Designing a nanobody against Haliotis glutaredoxin-3-like

The target is glutaredoxin-3-like from Haliotis, possibly a single domain of it: MAPGGLCGRTGSNSHRTGIIKAMFPRLKQLVKKATVMLFMKGQPDAPRCGFSKTTVAILGETGVKYDTFDILSDNEVRQGLKTFSNWPTYPQLYVNGELIGGLDIIKELKESGELESTLKGDN

The starting nanobody, numbered sequentially rather than by an antibody scheme: EVQLVESGGGVVQPGGSLRLSCVASRIIISGRIMAWYRQTPGNQRDWLATIWSETNIRYADSVKGRFTVSRDNAKNTVYLQMNSLRPEDTALYYCRDHQQNYWGQGTLVTVSS

Folding the sequences together gives this model.
Amino acid sequence: MAPGGLCGRTGSNSHRTGIIKAMFPRLKQLVKKATVMLFMKGQPDAPRCGFSKTTVAILGETGVKYDTFDILSDNEVRQGLKTFSNWPTYPQLYVNGELIGGLDIIKELKESGELESTLKGDN
Amino acid sequence: EVQLVESGGGVVQPGGSLRLSCVASRIIISGRIMAWYRQTPGNQRDWLATIWSETNIRYADSVKGRFTVSRDNAKNTVYLQMNSLRPEDTALYYCRDHQQNYWGQGTLVTVSS
């Protein structure tokens, strides 16, 4: 999609903030769509980015069920989640509607043995 | 420019306690995912703990039960309370903002008898 008035001439844009805030109800629902919800580039069987591919591999090792959303399929969600969660990159992992983080946090939780309990909401 | 400044390091005997502070400027830490790491000479940084909220904090096994992370939003500060310190806790301690991937300069903790 070509840039429009939101991309304008640069600088901060309160109009963009208003559009993002109007999406917050939808984004709240999406991050709670499943207990473990991964926003990624592509799909688990066809990831479109190395970070997303590595994340899927790590989550697959746990055997914990999760759902995904391909942010390449919906640019409003892609841009909106960055503001909603104050997190500028993908993948983004949510558990019970709360942002856990991206690949580097997932790797740290795996290396420490905390990933499975985090995904299940247990300590 | 964003700065994270750690302080509170020093020399302490085994079994002792220290509280580290990480003061942030040019960002508001409330609601941010913040973390503590440490590094010994010649090694990679080791993850210690991450705070998502006052009710969602995770610790590495090596420090669980001895270290506690907290945050004071009014002072824009993250704390690491370190108890029952051991010689192997000797390291340079860093705080990190995961949202923007900023790191502090570190504060040195030495645990020696």

All structures and binding outcomes described here are computational predictions, and none has been measured.

What does T55I, in the binder's CDR2, do to the starting sequence?

Result: Predicted binding is essentially unchanged. Thr55 has no consistent contact with the target, and Ile55 only grazes target Asn123, so the added hydrophobic surface probably has little to bury itself against. The starting nanobody remains the parent sequence.

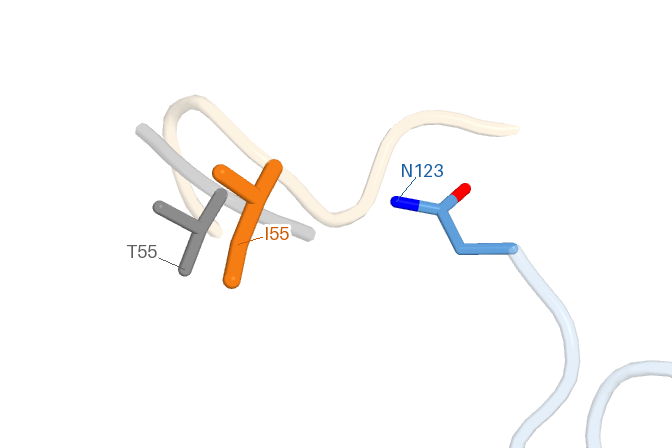
T55I beside target Asn123, with the old side chain in gray, the new one in orange and the target in blue. The close-ups each come from a single predicted structure, whose polar contacts are dashed; the text goes by what most predictions agree on, which may be fewer bonds.

How does the CDR2 substitution W52R fare?

Result: Predicted affinity falls sharply. Binder Trp52 hydrogen-bonds to the backbone of target Leu99 and Ile100 and rests against target Ile100 and Ile105. With arginine, the nanobody cannot be placed reliably on the target. A flexible, charged side chain is probably a poor substitute for a broad ring on this hydrophobic patch, and Trp52 stays.

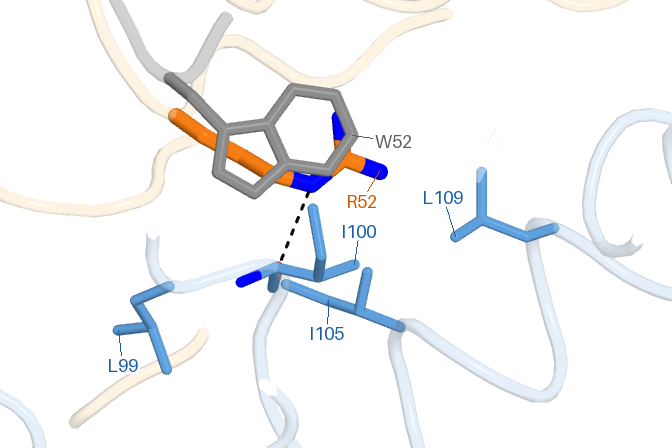
W52R with target Leu99, Ile100, Ile105 and Leu109.

What happens with Q99Y, in CDR3?

Result: Predicted binding is much weaker. Binder Gln99 hydrogen-bonds to the backbone of target Asn86 and lies against both that residue and target Trp87. The tyrosine design yields no trustworthy complex, perhaps because a bulky ring cannot reproduce the amide's bond in the same space. It is set aside.

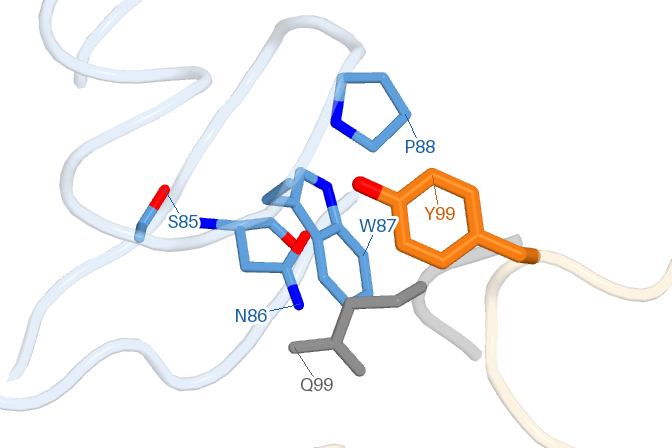
Q99Y laid onto the parent's pose, with target Ser85, Asn86, Trp87 and Pro88.

What is the effect of R58F, in CDR2?

Result: The predicted effect is negative. Binder Arg58 forms a salt bridge with target Glu114 and hydrogen-bonds to target Ser117, Thr118 and the Asp122 backbone. Phe58 instead leans on target Glu108 and Leu109. Other contacts shift too: binder Trp47 and Thr50 gain hydrogen bonds to target Glu108, while binder Ile33 loses touch with target Leu99. The gains apparently do not repay the lost polar network, and Arg58 is kept.

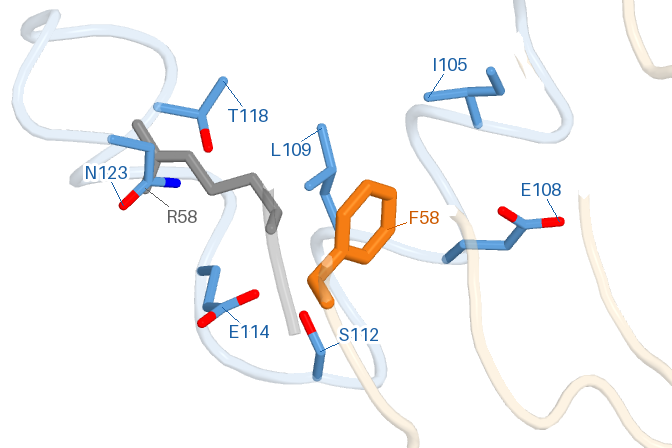
R58F among target residues including Glu108, Leu109, Glu114 and Thr118.

How does a design with H98R in CDR3 compare?

Result: It is predicted to diminish binding greatly. Binder His98 sits against target Trp87 and Ile105, whereas the arginine design has no dependable bound arrangement. Target Asp104 and Glu108 are nearby, but binder Arg96 already pairs with them, so another long, positive side chain may only crowd the site. The parent sequence stands.

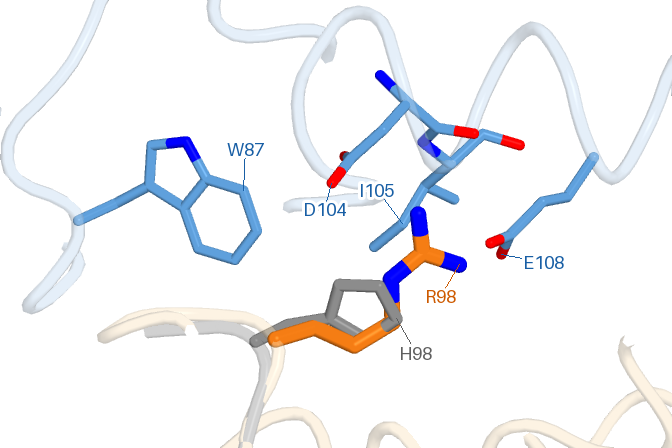
H98R laid onto the parent's pose, with target Trp87, Asp104, Ile105 and Glu108.

What does Q99N do in CDR3?

Result: Predicted affinity rises. Like glutamine, binder Asn99 hydrogen-bonds to the backbone of target Asn86 and touches target Trp87, although it no longer rests against Asn86. Asparagine carries the same amide on a shorter arm, which may make the bond with less flexibility to give up. This design becomes the parent sequence.

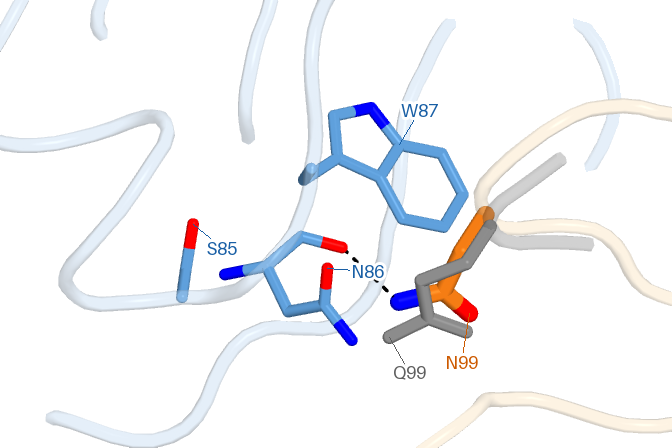
Q99N with target Ser85, Asn86 and Trp87.

What follows from adding T50N, in CDR2?

Result: Predicted binding is far weaker. Binder Thr50 makes only glancing contact with target Glu108, yet with asparagine no reliable complex emerges. So slight a contact does not explain so large a loss. The substitution is not carried forward here.

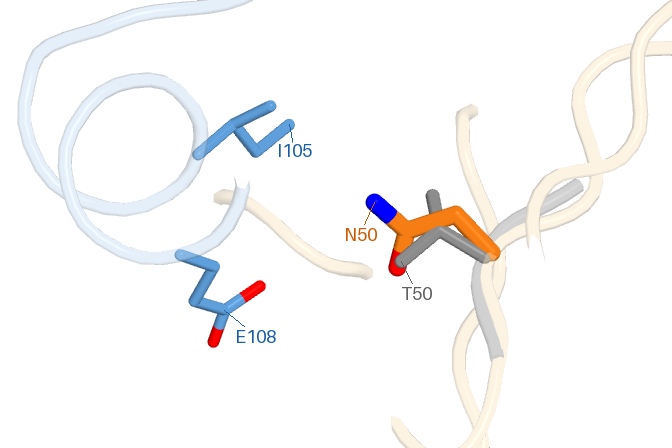
T50N laid onto the parent's pose, with target Ile105 and Glu108.

How does I33H, in CDR1, fare?

Result: The predicted effect is strongly negative. Binder Ile33 nestles among target Trp87, Leu99 and Ile105, and the histidine design cannot be positioned with confidence. A flat, polar ring probably fits this hydrophobic cluster less well than the branched shape of isoleucine. Ile33 remains.

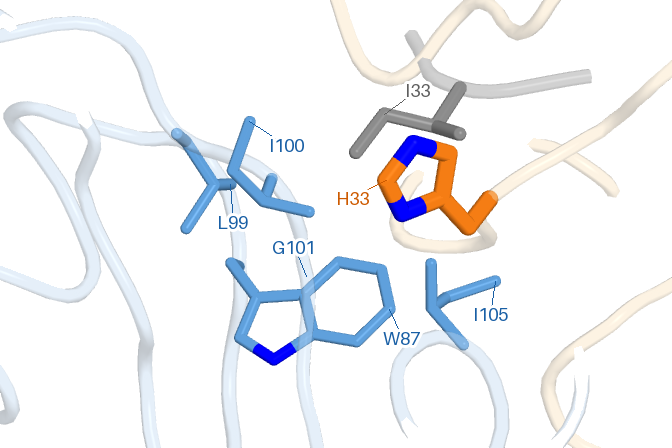
I33H with target Trp87, Leu99, Ile100, Gly101 and Ile105.

What happens when CDR3 takes N99E?

Result: Predicted affinity falls steeply. Binder Asn99 bonds to the backbone of target Asn86 beside target Trp87, while the glutamate design finds no convincing placement. A carboxylate cannot donate a hydrogen bond as an amide can, and its charge is costly to bury; either could account for the loss. The parent sequence is unchanged.

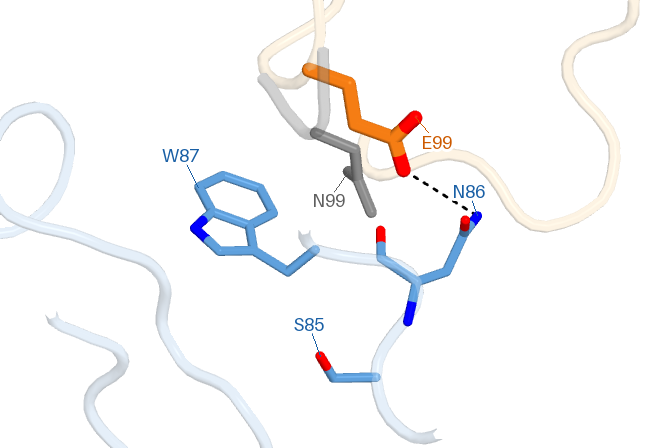
N99E near target Ser85, Asn86 and Trp87.

And N99T, at the same position?

Result: This is predicted to diminish binding substantially. Binder Thr99 merely brushes target Asn86, Trp87 and Pro88, and the backbone hydrogen bond is gone. Binder Trp47 gains contact with target Leu109, and binder Trp52 a bond to the target Leu99 backbone, but these seem not to compensate. The hydroxyl probably cannot reach where the amide does, and Asn99 stays.

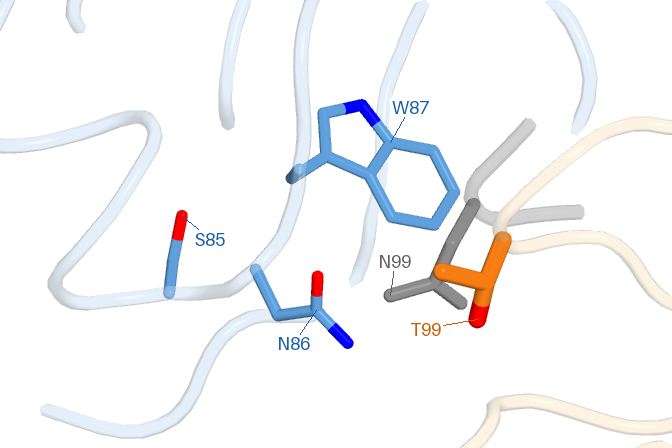
N99T alongside target Ser85, Asn86 and Trp87.

What does I33L do in CDR1?

Result: Predicted binding is much weaker. Binder Leu33 still meets target Trp87 and Leu99, but it loses isoleucine's contact with target Ile105, and the nanobody sits differently on the target. The two side chains differ only in their branching, which suggests that shape matters here as well as hydrophobicity. The design is dropped.

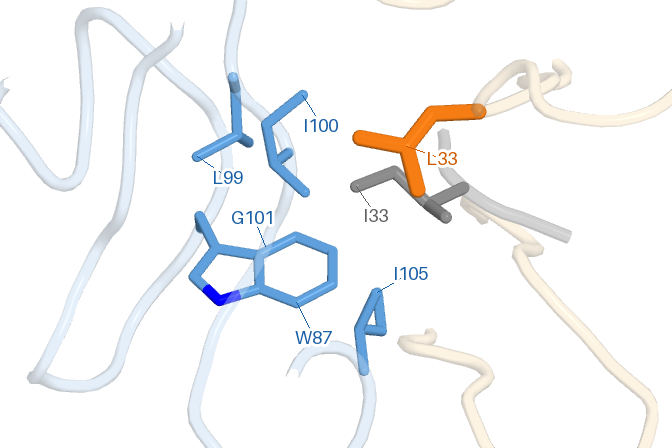
I33L with target Trp87, Leu99, Ile100, Gly101 and Ile105.

How does N99S, in CDR3, compare with the parent sequence?

Result: Predicted affinity falls a long way. Binder Ser99 keeps the contact with target Trp87 but lacks the bond to the target Asn86 backbone. A new hydrogen bond from binder His98 to target Glu108 does not rescue it. Only glutamine and asparagine have made that backbone bond, pointing to the amide as the useful feature. Asn99 is retained.

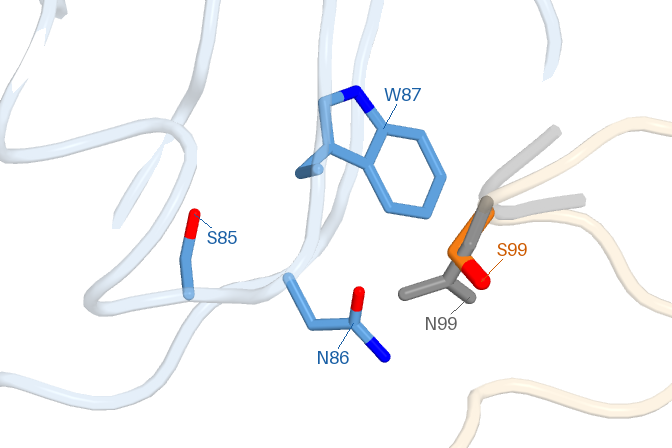
N99S beside target Ser85, Asn86 and Trp87.

What is the effect of N56R, in CDR2?

Result: It is predicted to boost binding. Binder Asn56 hardly reaches target Asn123. Arg56 forms a salt bridge with target Glu98, lies along target Ile100, and hydrogen-bonds to target Asn123 and the Asp122 backbone. Its length and charge appear to suit this acidic stretch. Binder Arg58 adjusts, trading its bond to target Ser117 and its packing against Thr118 for contact with target Leu109 and a bond to the Asn123 backbone. The parent sequence now carries N56R/Q99N.

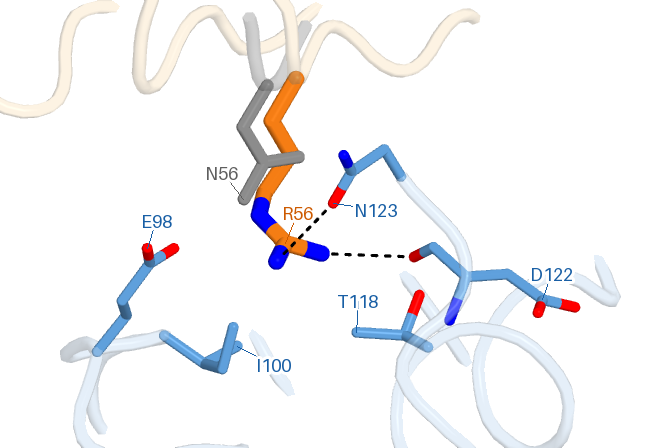
N56R with target Glu98, Ile100, Thr118, Asp122 and Asn123.

What does N99Y do in the CDR3 of this parent sequence?

Result: The predicted effect is large and negative. Binder Asn99 holds the target Asn86 backbone and touches target Trp87, and replacing it with tyrosine leaves the complex uncertain. This echoes Q99Y and again suggests a need for the amide, so the substitution is rejected.

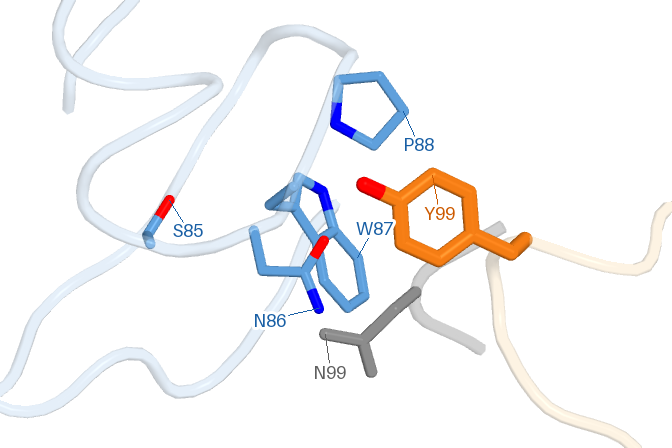
N99Y laid onto the parent's pose, with target Ser85, Asn86, Trp87 and Pro88.

How does T50N, in CDR2, fare on the current parent sequence?

Result: Predicted binding is stronger. In this background binder Thr50 already hydrogen-bonds to target Glu108, and Asn50 does likewise. Binder Lys64 gains a bond to the target Ser112 backbone, while binder Arg56 loses its bond to the target Asp122 backbone. The earlier T50N design, with its far weaker predicted binding, differs only in lacking N56R. Arg56 may settle CDR2 in a position that accommodates asparagine, although the contacts alone do not explain the reversal. The parent sequence becomes T50N/N56R/Q99N.

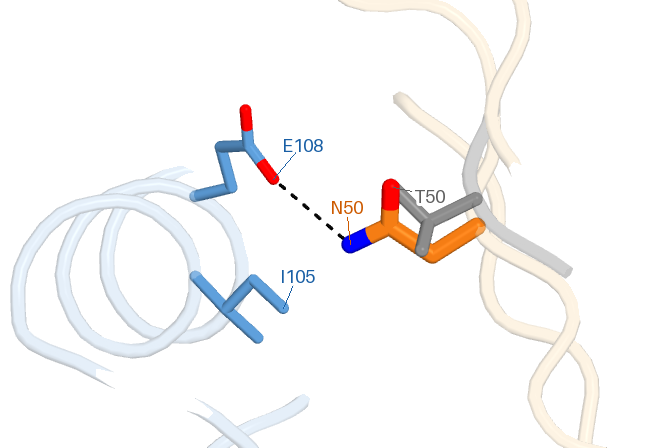
T50N with target Ile105 and Glu108.

What happens with Q100G, in CDR3?

Result: Predicted affinity holds about level. Binder Gln100 hydrogen-bonds to target Asn86, and Gly100 makes no lasting contact. That bond may contribute little, or the freer glycine backbone may offset its loss. The parent sequence keeps Gln100.

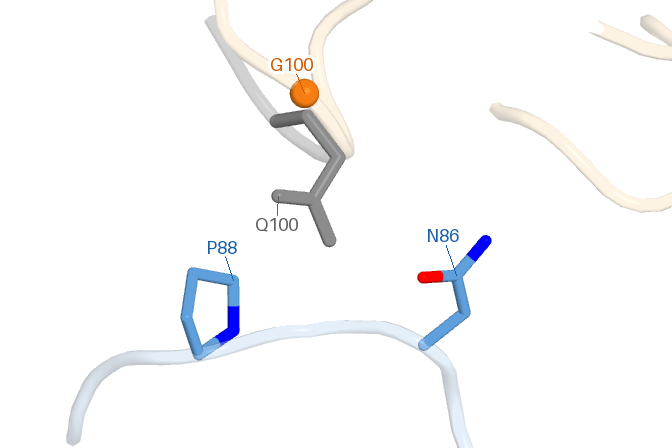
Q100G near target Asn86 and Pro88.

What does H98F do in CDR3?

Result: Predicted binding is far weaker. Binder Phe98 preserves histidine's contacts with target Trp87 and Ile105 and also presses against target Glu108. Elsewhere, binder Trp52 loses contact with target Leu109, and binder Lys64 its bond to the target Ser112 backbone. A larger, nonpolar ring beside a carboxylate may be unfavorable. Taken with H98R, this suggests a site suited to a compact, polar ring, and His98 stays.

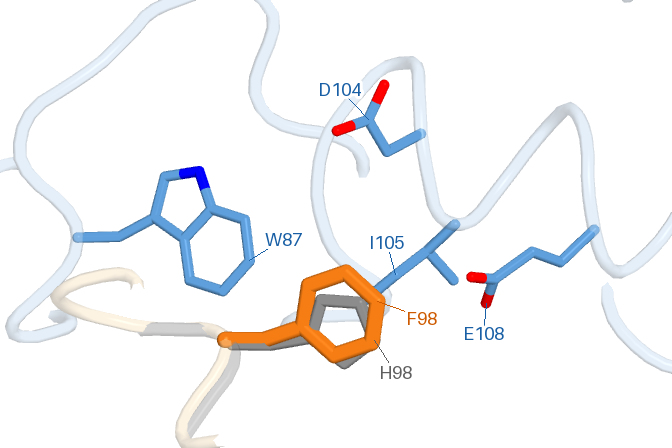
H98F with target Trp87, Asp104, Ile105 and Glu108.

Which design is best overall?

It is T50N/N56R/Q99N, with a confidently modelled interface and much stronger predicted binding than the starting nanobody: EVQLVESGGGVVQPGGSLRLSCVASRIIISGRIMAWYRQTPGNQRDWLANIWSETRIRYADSVKGRFTVSRDNAKNTVYLQMNSLRPEDTALYYCRDHNQNYWGQGTLVTVSS

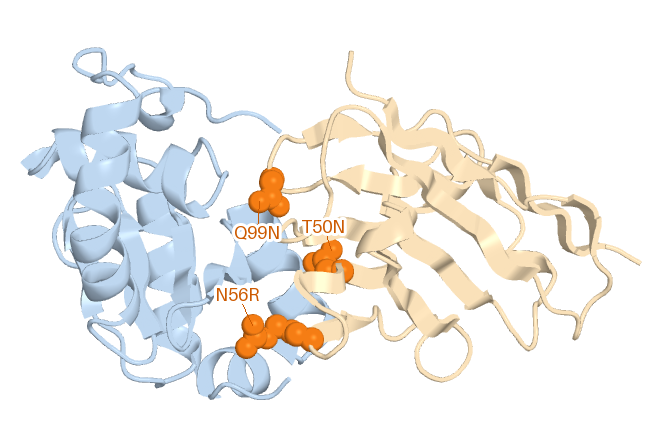
The whole final complex, with the target in pale blue, the binder in pale orange and the side chains changed by T50N/N56R/Q99N as orange spheres.

What does this target want from a binder?

The predictions favor a close fit over the target's hydrophobic Trp87, Leu99, Ile100, Ile105 and Leu109. The binder supplies it with the branching of Ile33, the broad ring of Trp52, which also bonds to the target backbone, and the small polar ring of His98. At binder position 99 they favor an amide that reaches the target backbone at Asn86, with asparagine ahead of glutamine.

Around that patch, they favor positive charges and hydrogen-bond donors facing the target's acidic residues. Binder Arg56 pairs with target Glu98, binder Arg58 and Lys64 with target Glu114, and binder Arg96 with target Asp104. Binder Tyr37, Trp47 and Asn50 hydrogen-bond to target Glu108, though Asn50 is favored only alongside Arg56. The roles of Tyr37, Trp47, Lys64 and Arg96 rest on modelled contacts alone, since none is substituted.

The predictions argue against arginine at binder position 52, phenylalanine at 58, either of those at 98, histidine or even leucine at 33, and tyrosine, glutamate, threonine or serine at 99. The substitutions tried at binder positions 55 and 100 make little predicted difference.